# Mutating a nanobody against a YCII-related domain-containing protein

The target is a YCII-related domain-containing protein from Bacilli.

Target sequence: MRYLILLTPSINWKDNVVLHNQPFMPEHALYVQTEYNKGNIVLTGPFGGSTGGAIVIDAAKEEDVIKFAENDPTVKNGIFSYEIKQWDYKMSKIENENPDFGHGYIDYKHKIQKELGII

Starting nanobody, numbered sequentially along the chain: QVQLVESGGGMVQPGGSLRLSCAASGFTGSYYQMSWVRRAPGKGPEWVSYILYSGYNKIYADSVKGRFTISRDNAKNTLYLQMNSLKPEDTALYYCARLEYIDGKLHFYWGQGTQVTVSS

This is the structural model for those sequences.
């Protein structure tokens, strides 16, 4: 079954910090990349305006989607809150695209976040 | 309509315990995160604790870590705060709250609150 996960700022979101520099955002990117590489994520990315994002994921049960969302480093640490909708989509023209986030990206972002005083 | 009704407040001596409850109804989403917020006399709102829908993941303000425990019973649509080792500084009106991000800002839906007074 296909689900939509909506991510929006929560209690620990840092005001005046762009999405890409929020605490745990690099770890979130790796977490999502890992699940995408398993073949379960259909589509994911941030909303315009840098305030949230969405994940379209396939899972056997809704409980698996809840576990996936709640194990996200941004959700566990109160940067994002989440909502889940089961999505019976009717039309799609989506093609495969992969940004390939990894530990080198995370290390670079942590350096920037420390220099900015964010973490 | 969203309704949040807090209960279980009262007067206790320092070192005492209280258990607060919050009955929630009228939410439109299936899965939601909940908080406790308190307002001490002459002060603005202070976030106390946050719990994810599953009840498994919890976050506390530093001022209450180790003394307060948040929990939820989703079958009863009820949120709890177990408060132990209470101090005079914990005296406040306590609210349960649901957070929403609307128009670029966090908003709280909360009830009327329940008074906790810690005094000798």

The structures and binding outcomes that follow are all computed predictions, with no measurements behind them.

## L106V

Predicted binding after L106V is worse than that of the parent sequence, which here is the starting design. The binder's Leu106, in CDR3, rests against target Ser10. Valine is also hydrophobic, but it is shorter and branches closer to the backbone, so it may fail to reach that surface. The variant cannot be placed reliably on the target, which leaves this explanation tentative. Leu106 stays.

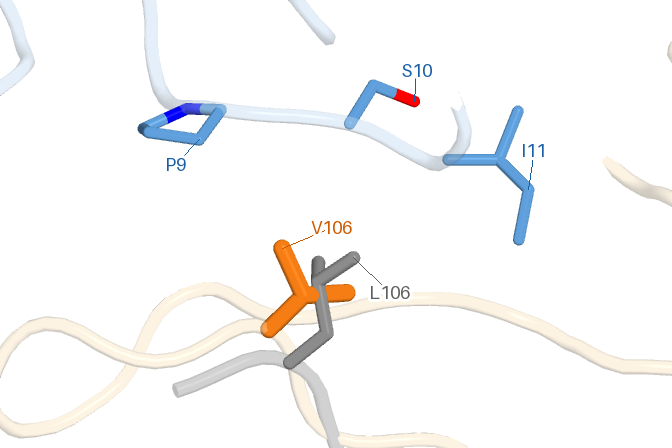
L106V near target Pro9, Ser10 and Ile11, with the old side chain in gray, the new one in orange and target residues in blue. Throughout, dashed lines are the polar contacts of just the one model drawn; only those that persist from model to model count as bonds in the text.

## Y53H

Judged against the parent sequence, the Y53H variant's predicted hold on the target is looser. The binder's Tyr53, in CDR2, hydrogen-bonds through its backbone to target Glu70. Histidine has the same backbone group to offer, so the loss presumably involves its smaller, more polar ring. No dependable model of this complex emerges to show what changes, and tyrosine is kept.

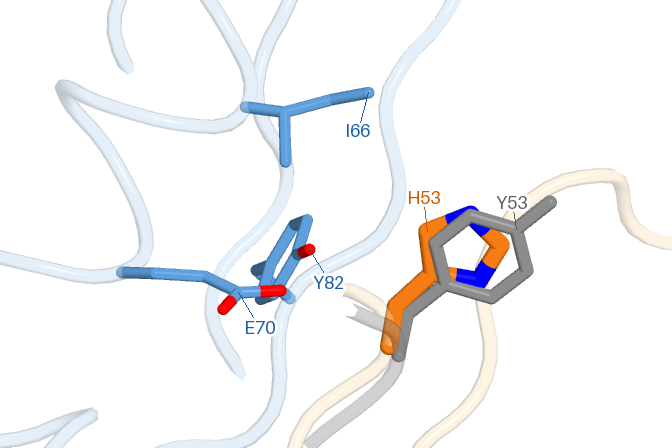
Y53H beside target Ile66, Glu70 and Tyr82.

## R98N

R98N versus the parent sequence: predicted to be much stronger. The binder's Arg98, at the base of CDR3, only grazes target Glu83, and Asn98 makes no lasting target contact at all.

The notable change is in the binder's CDR1. Tyr31 gives up its hydrogen bond to target Glu62 and its packing against target Glu62 and Ile66. Its neighbour Tyr32 takes over the hydrogen bond and settles against target Ile66 and Tyr82. Removing the long, charged arginine plausibly lets CDR1 seat itself better, suggesting that a residue can shape an interface while hardly touching the target. The R98N variant becomes the parent sequence.

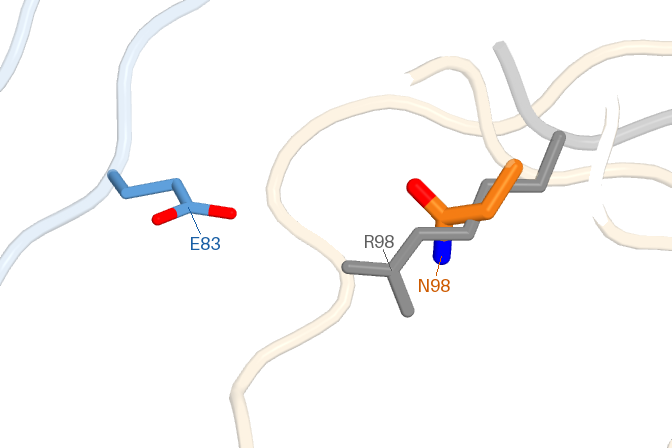
R98N and target Glu83.

## Q33L

The Q33L variant is predicted to bind the target far worse than the new parent sequence. The binder's Gln33, in CDR1, lies against target Ser81 and hydrogen-bonds to the backbone of target Tyr82. Leucine's side chain cannot form that bond and only brushes target Ser10 and Ser81.

The binder's Tyr50 also changes partners, trading its hydrogen bond to target Ser10 for one to the backbone of target Gly78, plus packing on target Ile11 and Gly78. These gains do not compensate, probably because the exposed backbone of the target strand needs a polar partner. Gln33 is retained.

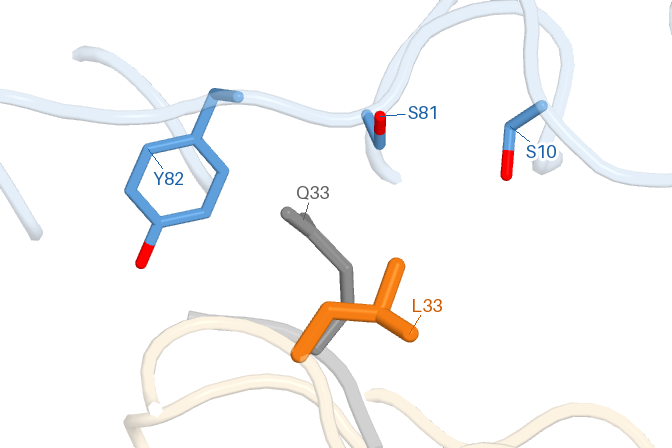
Q33L with target Ser10, Ser81 and Tyr82.

## L52D

Computed binding after L52D is far worse than that of the parent sequence. The binder's Leu52, in CDR2, packs against target Glu70 and Val75, whereas the aspartate variant finds no convincing bound arrangement. A likely reason is that the mutation removes a hydrophobic partner for the valine while placing a negative charge beside the glutamate.

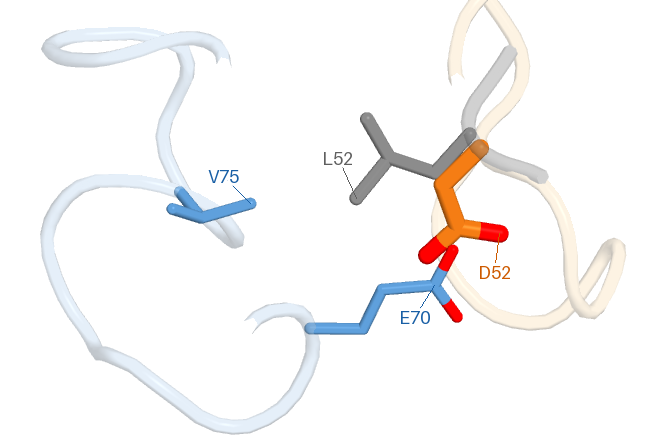
L52D next to target Glu70 and Val75.

## L52F

Judged against the parent sequence, the L52F variant's modelled hold is much looser. The binder's Phe52 keeps leucine's contacts with target Glu70 and Val75 and adds target Tyr82, so the contacts alone do not explain the loss. The rigid ring may be an awkward fit for a space that suits leucine. Touching more residues need not mean fitting better, and Leu52 stays.

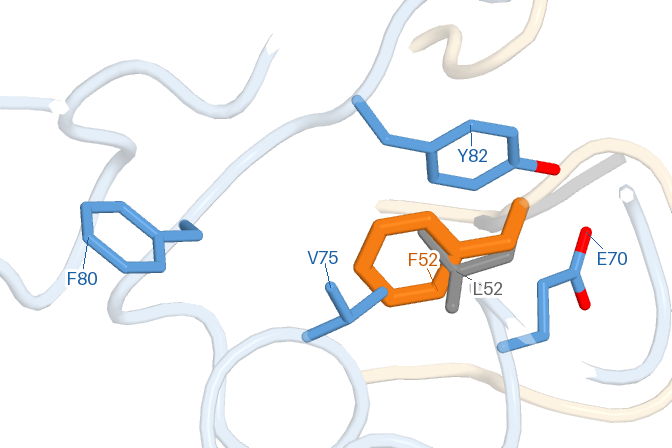
L52F among target Glu70, Val75, Phe80 and Tyr82.

## Y53F

Y53F versus the parent sequence: weaker, by prediction. With R98N in place, the binder's Tyr53 leans on target Ile66 as well as bonding through its backbone to target Glu70. Phe53 keeps the bond but loses the packing, while the binder's Leu99 gains contact with target Ile11. Only a hydroxyl has been removed. It has no evident hydrogen-bond partner on the target, but it may help orient the ring.

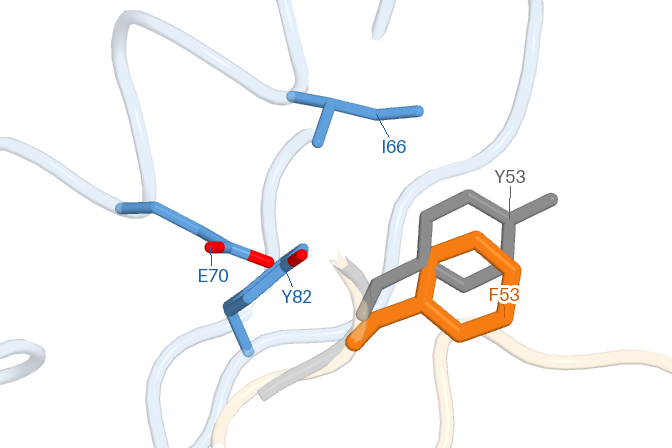
Y53F alongside target Ile66, Glu70 and Tyr82.

## Y32M

The Y32M variant is expected to bind the target worse than the parent sequence. The binder's Tyr32, in CDR1, hydrogen-bonds to target Glu62 and to the backbone of target Ile84, and it packs against target Ile66, Tyr82, Glu83 and Ile84. Methionine retains only the contact with target Tyr82. A broad ring with a polar tip appears suited to bridging this helix and strand of the target, a job the flexible thioether does poorly. Tyr32 is kept.

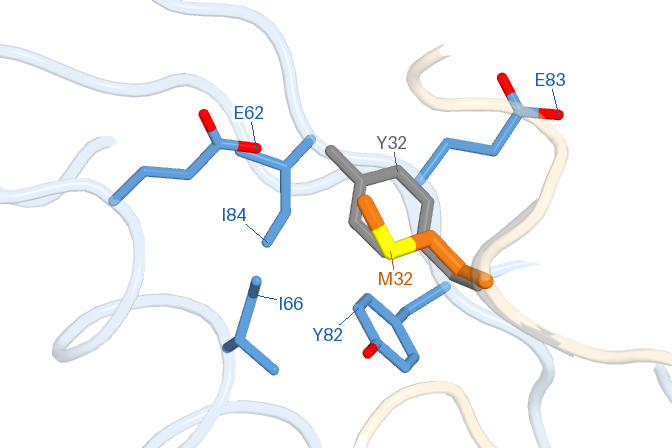
Y32M with target Glu62, Ile66, Tyr82, Glu83 and Ile84.

## Y101V

Predicted binding after Y101V is far worse than that of the parent sequence. The binder's Tyr101, in CDR3, sits against target Pro9 and Thr51, while Val101 meets target Thr8 and Glu83 instead. The disturbance extends to the binder's Tyr32, which loses its hydrogen bond to target Glu62 and its packing on target Ile66 and Glu83. Aromatic rings often stack well on proline, and this one may help anchor the orientation of the whole nanobody.

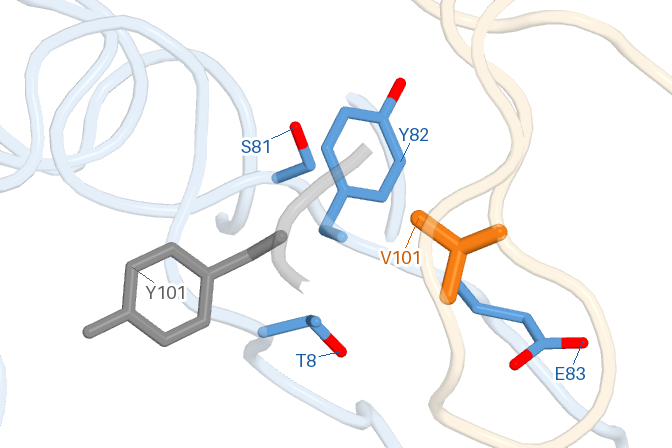
Y101V, with the old binder superimposed on the new pose, near target Thr8, Ser81, Tyr82 and Glu83.

## I59F

Against the parent sequence, the I59F variant's computed hold on the target is looser. The binder's Ile59, in CDR2, makes only glancing contact with target Asn12, Lys76, Asn77 and Gly78. Phenylalanine packs more definitely against target Lys76, so the contacts offer no clear cause for the decline. The extra bulk may be hard to accommodate at this edge of the interface, and Ile59 remains.

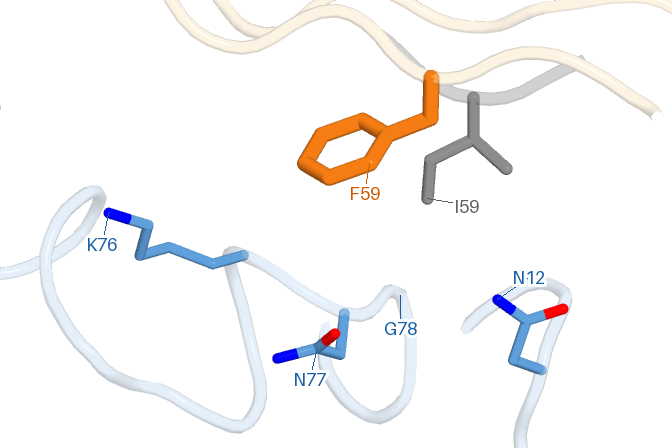
I59F near target Asn12, Lys76, Asn77 and Gly78.

## Y50Q

Y50Q versus the parent sequence: predicted to be stronger. The binder's Tyr50, in CDR2, hydrogen-bonds to target Ser10, whereas Gln50 merely skims that residue. Losing a hydrogen bond does not account for an improvement. One possibility is that a slimmer, more flexible polar side chain lets the surrounding residues settle more comfortably against the target loop. The mutation is carried forward, and the parent sequence is now R98N+Y50Q.

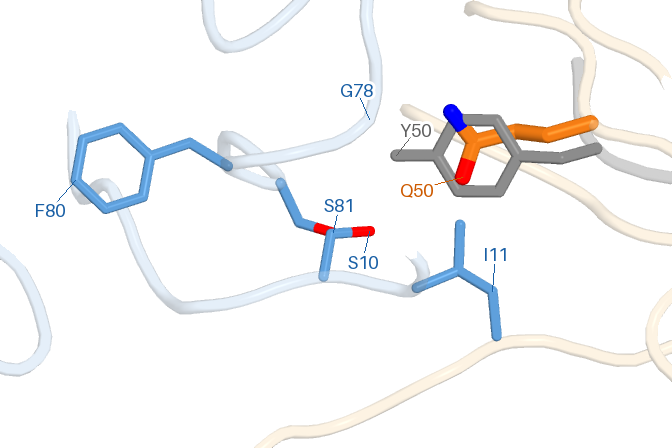
Y50Q with target Ser10, Ile11, Gly78, Phe80 and Ser81.

## Y53T

The Y53T variant is predicted to bind the target far worse than this updated parent sequence. The binder's Thr53 preserves the backbone hydrogen bond to target Glu70 but gives up tyrosine's contact with target Ile66. Next door, the binder's Leu52 loses its packing on target Val75. A small polar side chain seems to leave CDR2 less well supported against these hydrophobic residues.

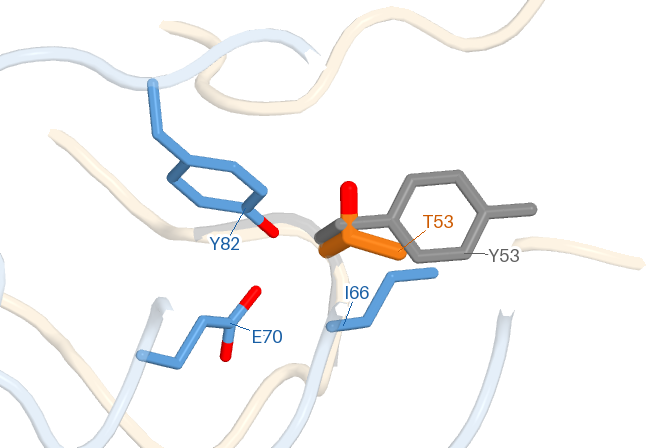
Y53T beside target Ile66, Glu70 and Tyr82.

## Y53V

Modelled binding after Y53V is worse than that of the parent sequence. The binder's Val53 keeps both the backbone bond to target Glu70 and the packing on target Ile66, yet its neighbour Leu52 again loses target Val75. Valine resembles threonine in shape, with a methyl in place of the hydroxyl. The retained hydrophobic contact may explain the milder penalty, although valine still does not replace the full tyrosine side chain.

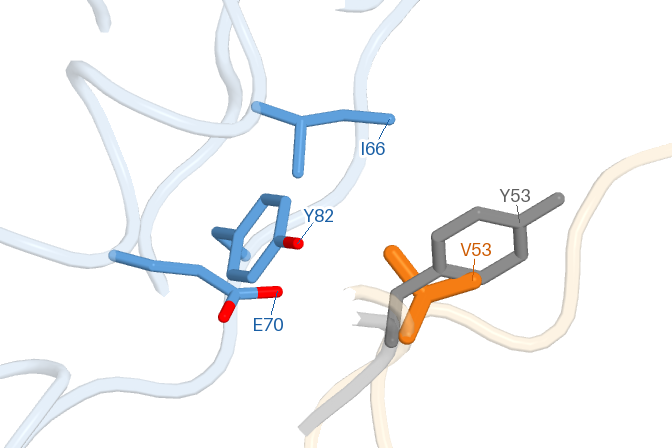
Y53V and target Ile66, Glu70 and Tyr82.

## Y101F

Judged against the parent sequence, the Y101F variant's predicted hold is neither firmer nor looser. The binder's Phe101 lies against target Pro9 and Thr51 just as tyrosine does. Read together with Y101V, this suggests that the ring does the work and the hydroxyl is dispensable, in contrast to binder position 53. With no clear gain, the parent sequence keeps Tyr101.

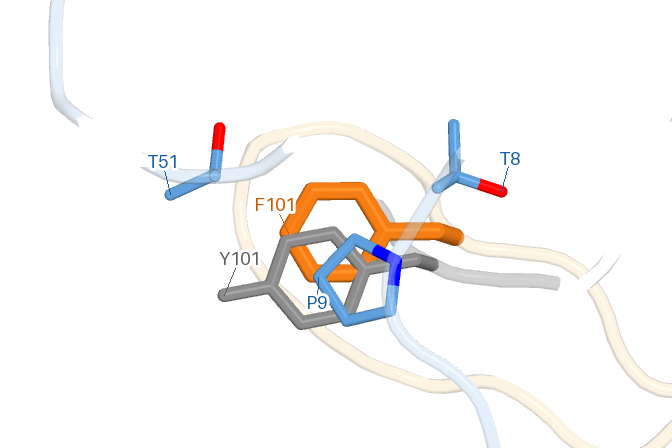
Y101F near target Thr8, Pro9 and Thr51.

## N57H

N57H versus the parent sequence: about equivalent in predicted binding. The binder's Asn57, in CDR2, hydrogen-bonds to target Glu70. Histidine exchanges that bond for packing against target Glu70 and Lys76. The two kinds of contact appear to be worth roughly the same here, so this particular hydrogen bond looks replaceable. Asn57 stays.

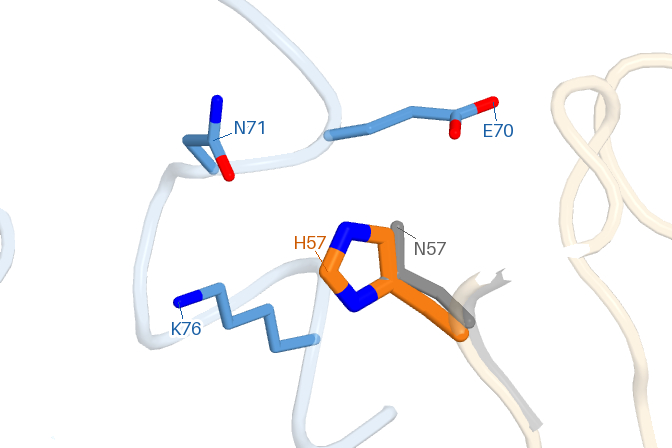
N57H with target Glu70, Asn71 and Lys76.

## S54N

The S54N variant is expected to bind the target far worse than the parent sequence. The binder's Ser54, in CDR2, hydrogen-bonds to target Glu70 through both its backbone and its side chain. Asparagine keeps both bonds and adds packing on the same glutamate.

The losses appear elsewhere: the binder's Asn57 no longer bonds to target Glu70, and the binder's Tyr32 no longer bonds to the backbone of target Ile84. Making room for the longer side chain may push other parts of the interface out of alignment.

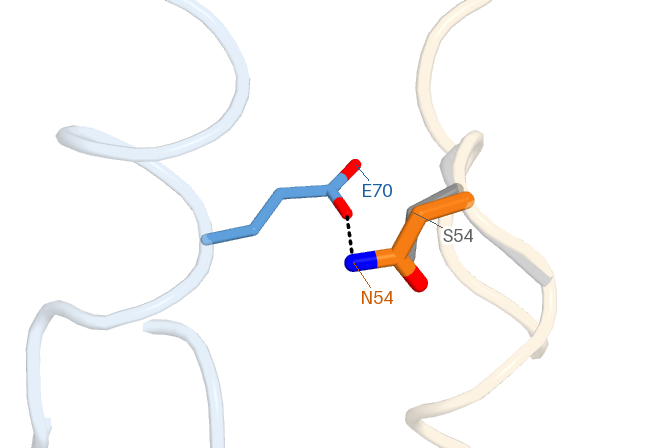
S54N next to target Glu70.

## S54T

Predicted binding after S54T is on par with that of the parent sequence. The binder's Thr54 maintains both hydrogen bonds to target Glu70 and also packs against it, without the losses elsewhere seen with asparagine. Threonine carries its hydroxyl the same distance from the backbone as serine does, which probably preserves the local geometry. The added methyl brings no evident benefit, so Ser54 is kept.

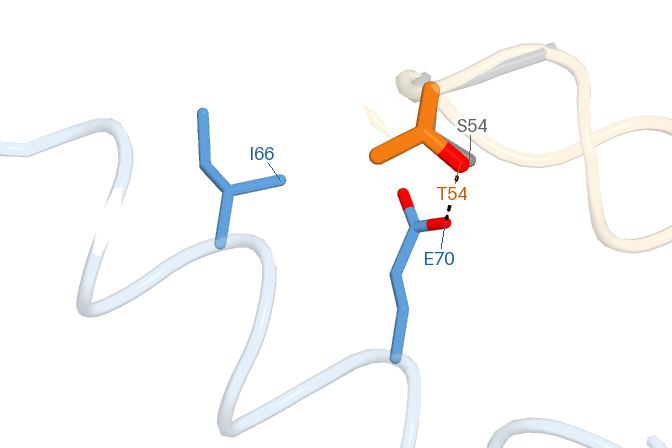
S54T beside target Ile66 and Glu70.

## S54H

Compared with the parent sequence, the S54H variant's modelled hold is much looser. The binder's His54 retains the backbone bond to target Glu70, but its side chain bonds to target Glu63 instead and rests on target Ile66. In the binder's CDR1, Ser30 gains contact with target Glu83, while Tyr32 loses its bond to the backbone of target Ile84. That last loss is shared with S54N, supporting the inference that larger residues here unsettle CDR1.

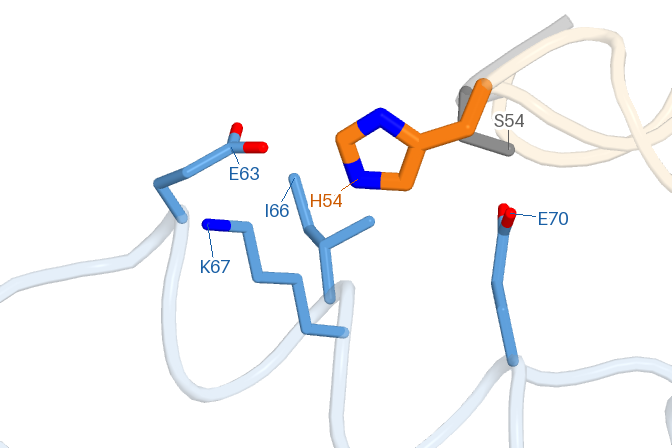
S54H among target Glu63, Ile66, Lys67 and Glu70.

## Y53N

Y53N versus the parent sequence: predicted to be much weaker. The binder's Tyr53 provides packing on target Ile66 and a backbone bond to target Glu70, but the asparagine variant's placement is too uncertain for its contacts to be read. As with threonine, a small polar residue seems a particularly poor substitute for the ring. Tyr53 stays.

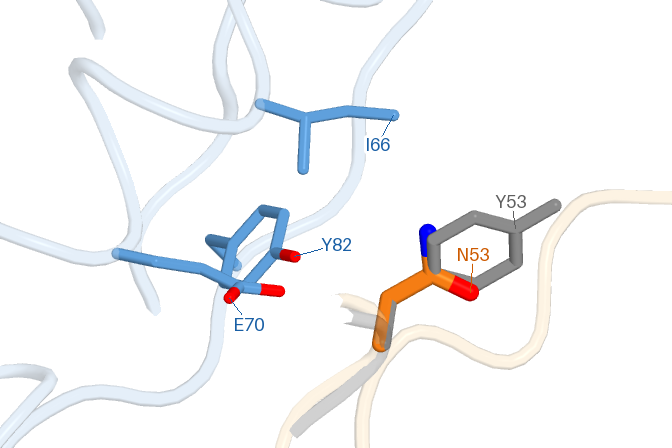
Y53N with target Ile66, Glu70 and Tyr82.

## The resulting design

The best design overall is R98N+Y50Q. It is predicted to bind far better than the starting nanobody, and its interface is modelled with moderate confidence.

Final sequence: QVQLVESGGGMVQPGGSLRLSCAASGFTGSYYQMSWVRRAPGKGPEWVSQILYSGYNKIYADSVKGRFTISRDNAKNTLYLQMNSLKPEDTALYYCANLEYIDGKLHFYWGQGTQVTVSS

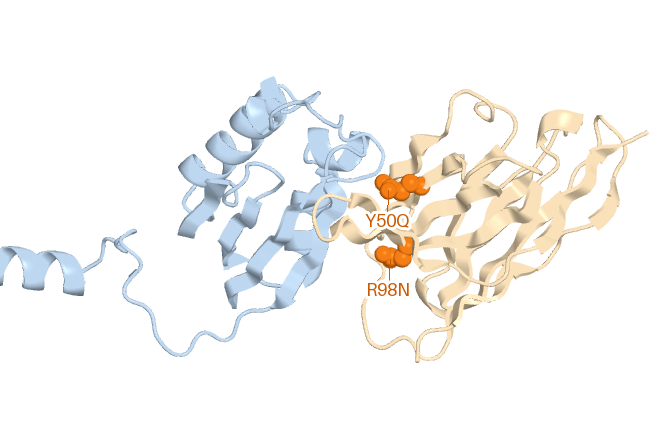
The whole final complex, with the target in pale blue, the binder in pale orange and the side chains changed by R98N+Y50Q as orange spheres.

## What this target wants from a binder

In the binder's CDR1, the predictions favor tyrosine at 32, combining hydrogen bonds and packing between the target's helix at Glu62 and Ile66 and its strand from Tyr82 to Ile84. They favor glutamine at 33 as a polar partner for that strand's backbone.

The binder's CDR2 centres on target Glu70. Here the predictions favor leucine at 52, which also covers target Val75, tyrosine at 53 against target Ile66, and a small hydroxyl residue, serine or threonine, at 54. Binder position 57 accepts asparagine or histidine.

In CDR3, they favor tyrosine or phenylalanine at 101 against target Pro9 and Thr51, and leucine over valine at 106 against target Ser10 and Ile11. The binder's Leu99 and framework Trp47 also contact target Ile11, though neither has been varied. Asparagine at binder position 98 and glutamine at 50 are preferred despite making little contact, perhaps because they let other residues fit.

The predictions argue against aspartate or phenylalanine at binder position 52, any of the tested replacements at 53, longer side chains at 54, phenylalanine at 59, and giving up the hydrogen bonds at 32 and 33 or the ring at 101. Overall, they favor preserving these anchors and trimming bulk at 50 and 98 over adding contacts with larger side chains.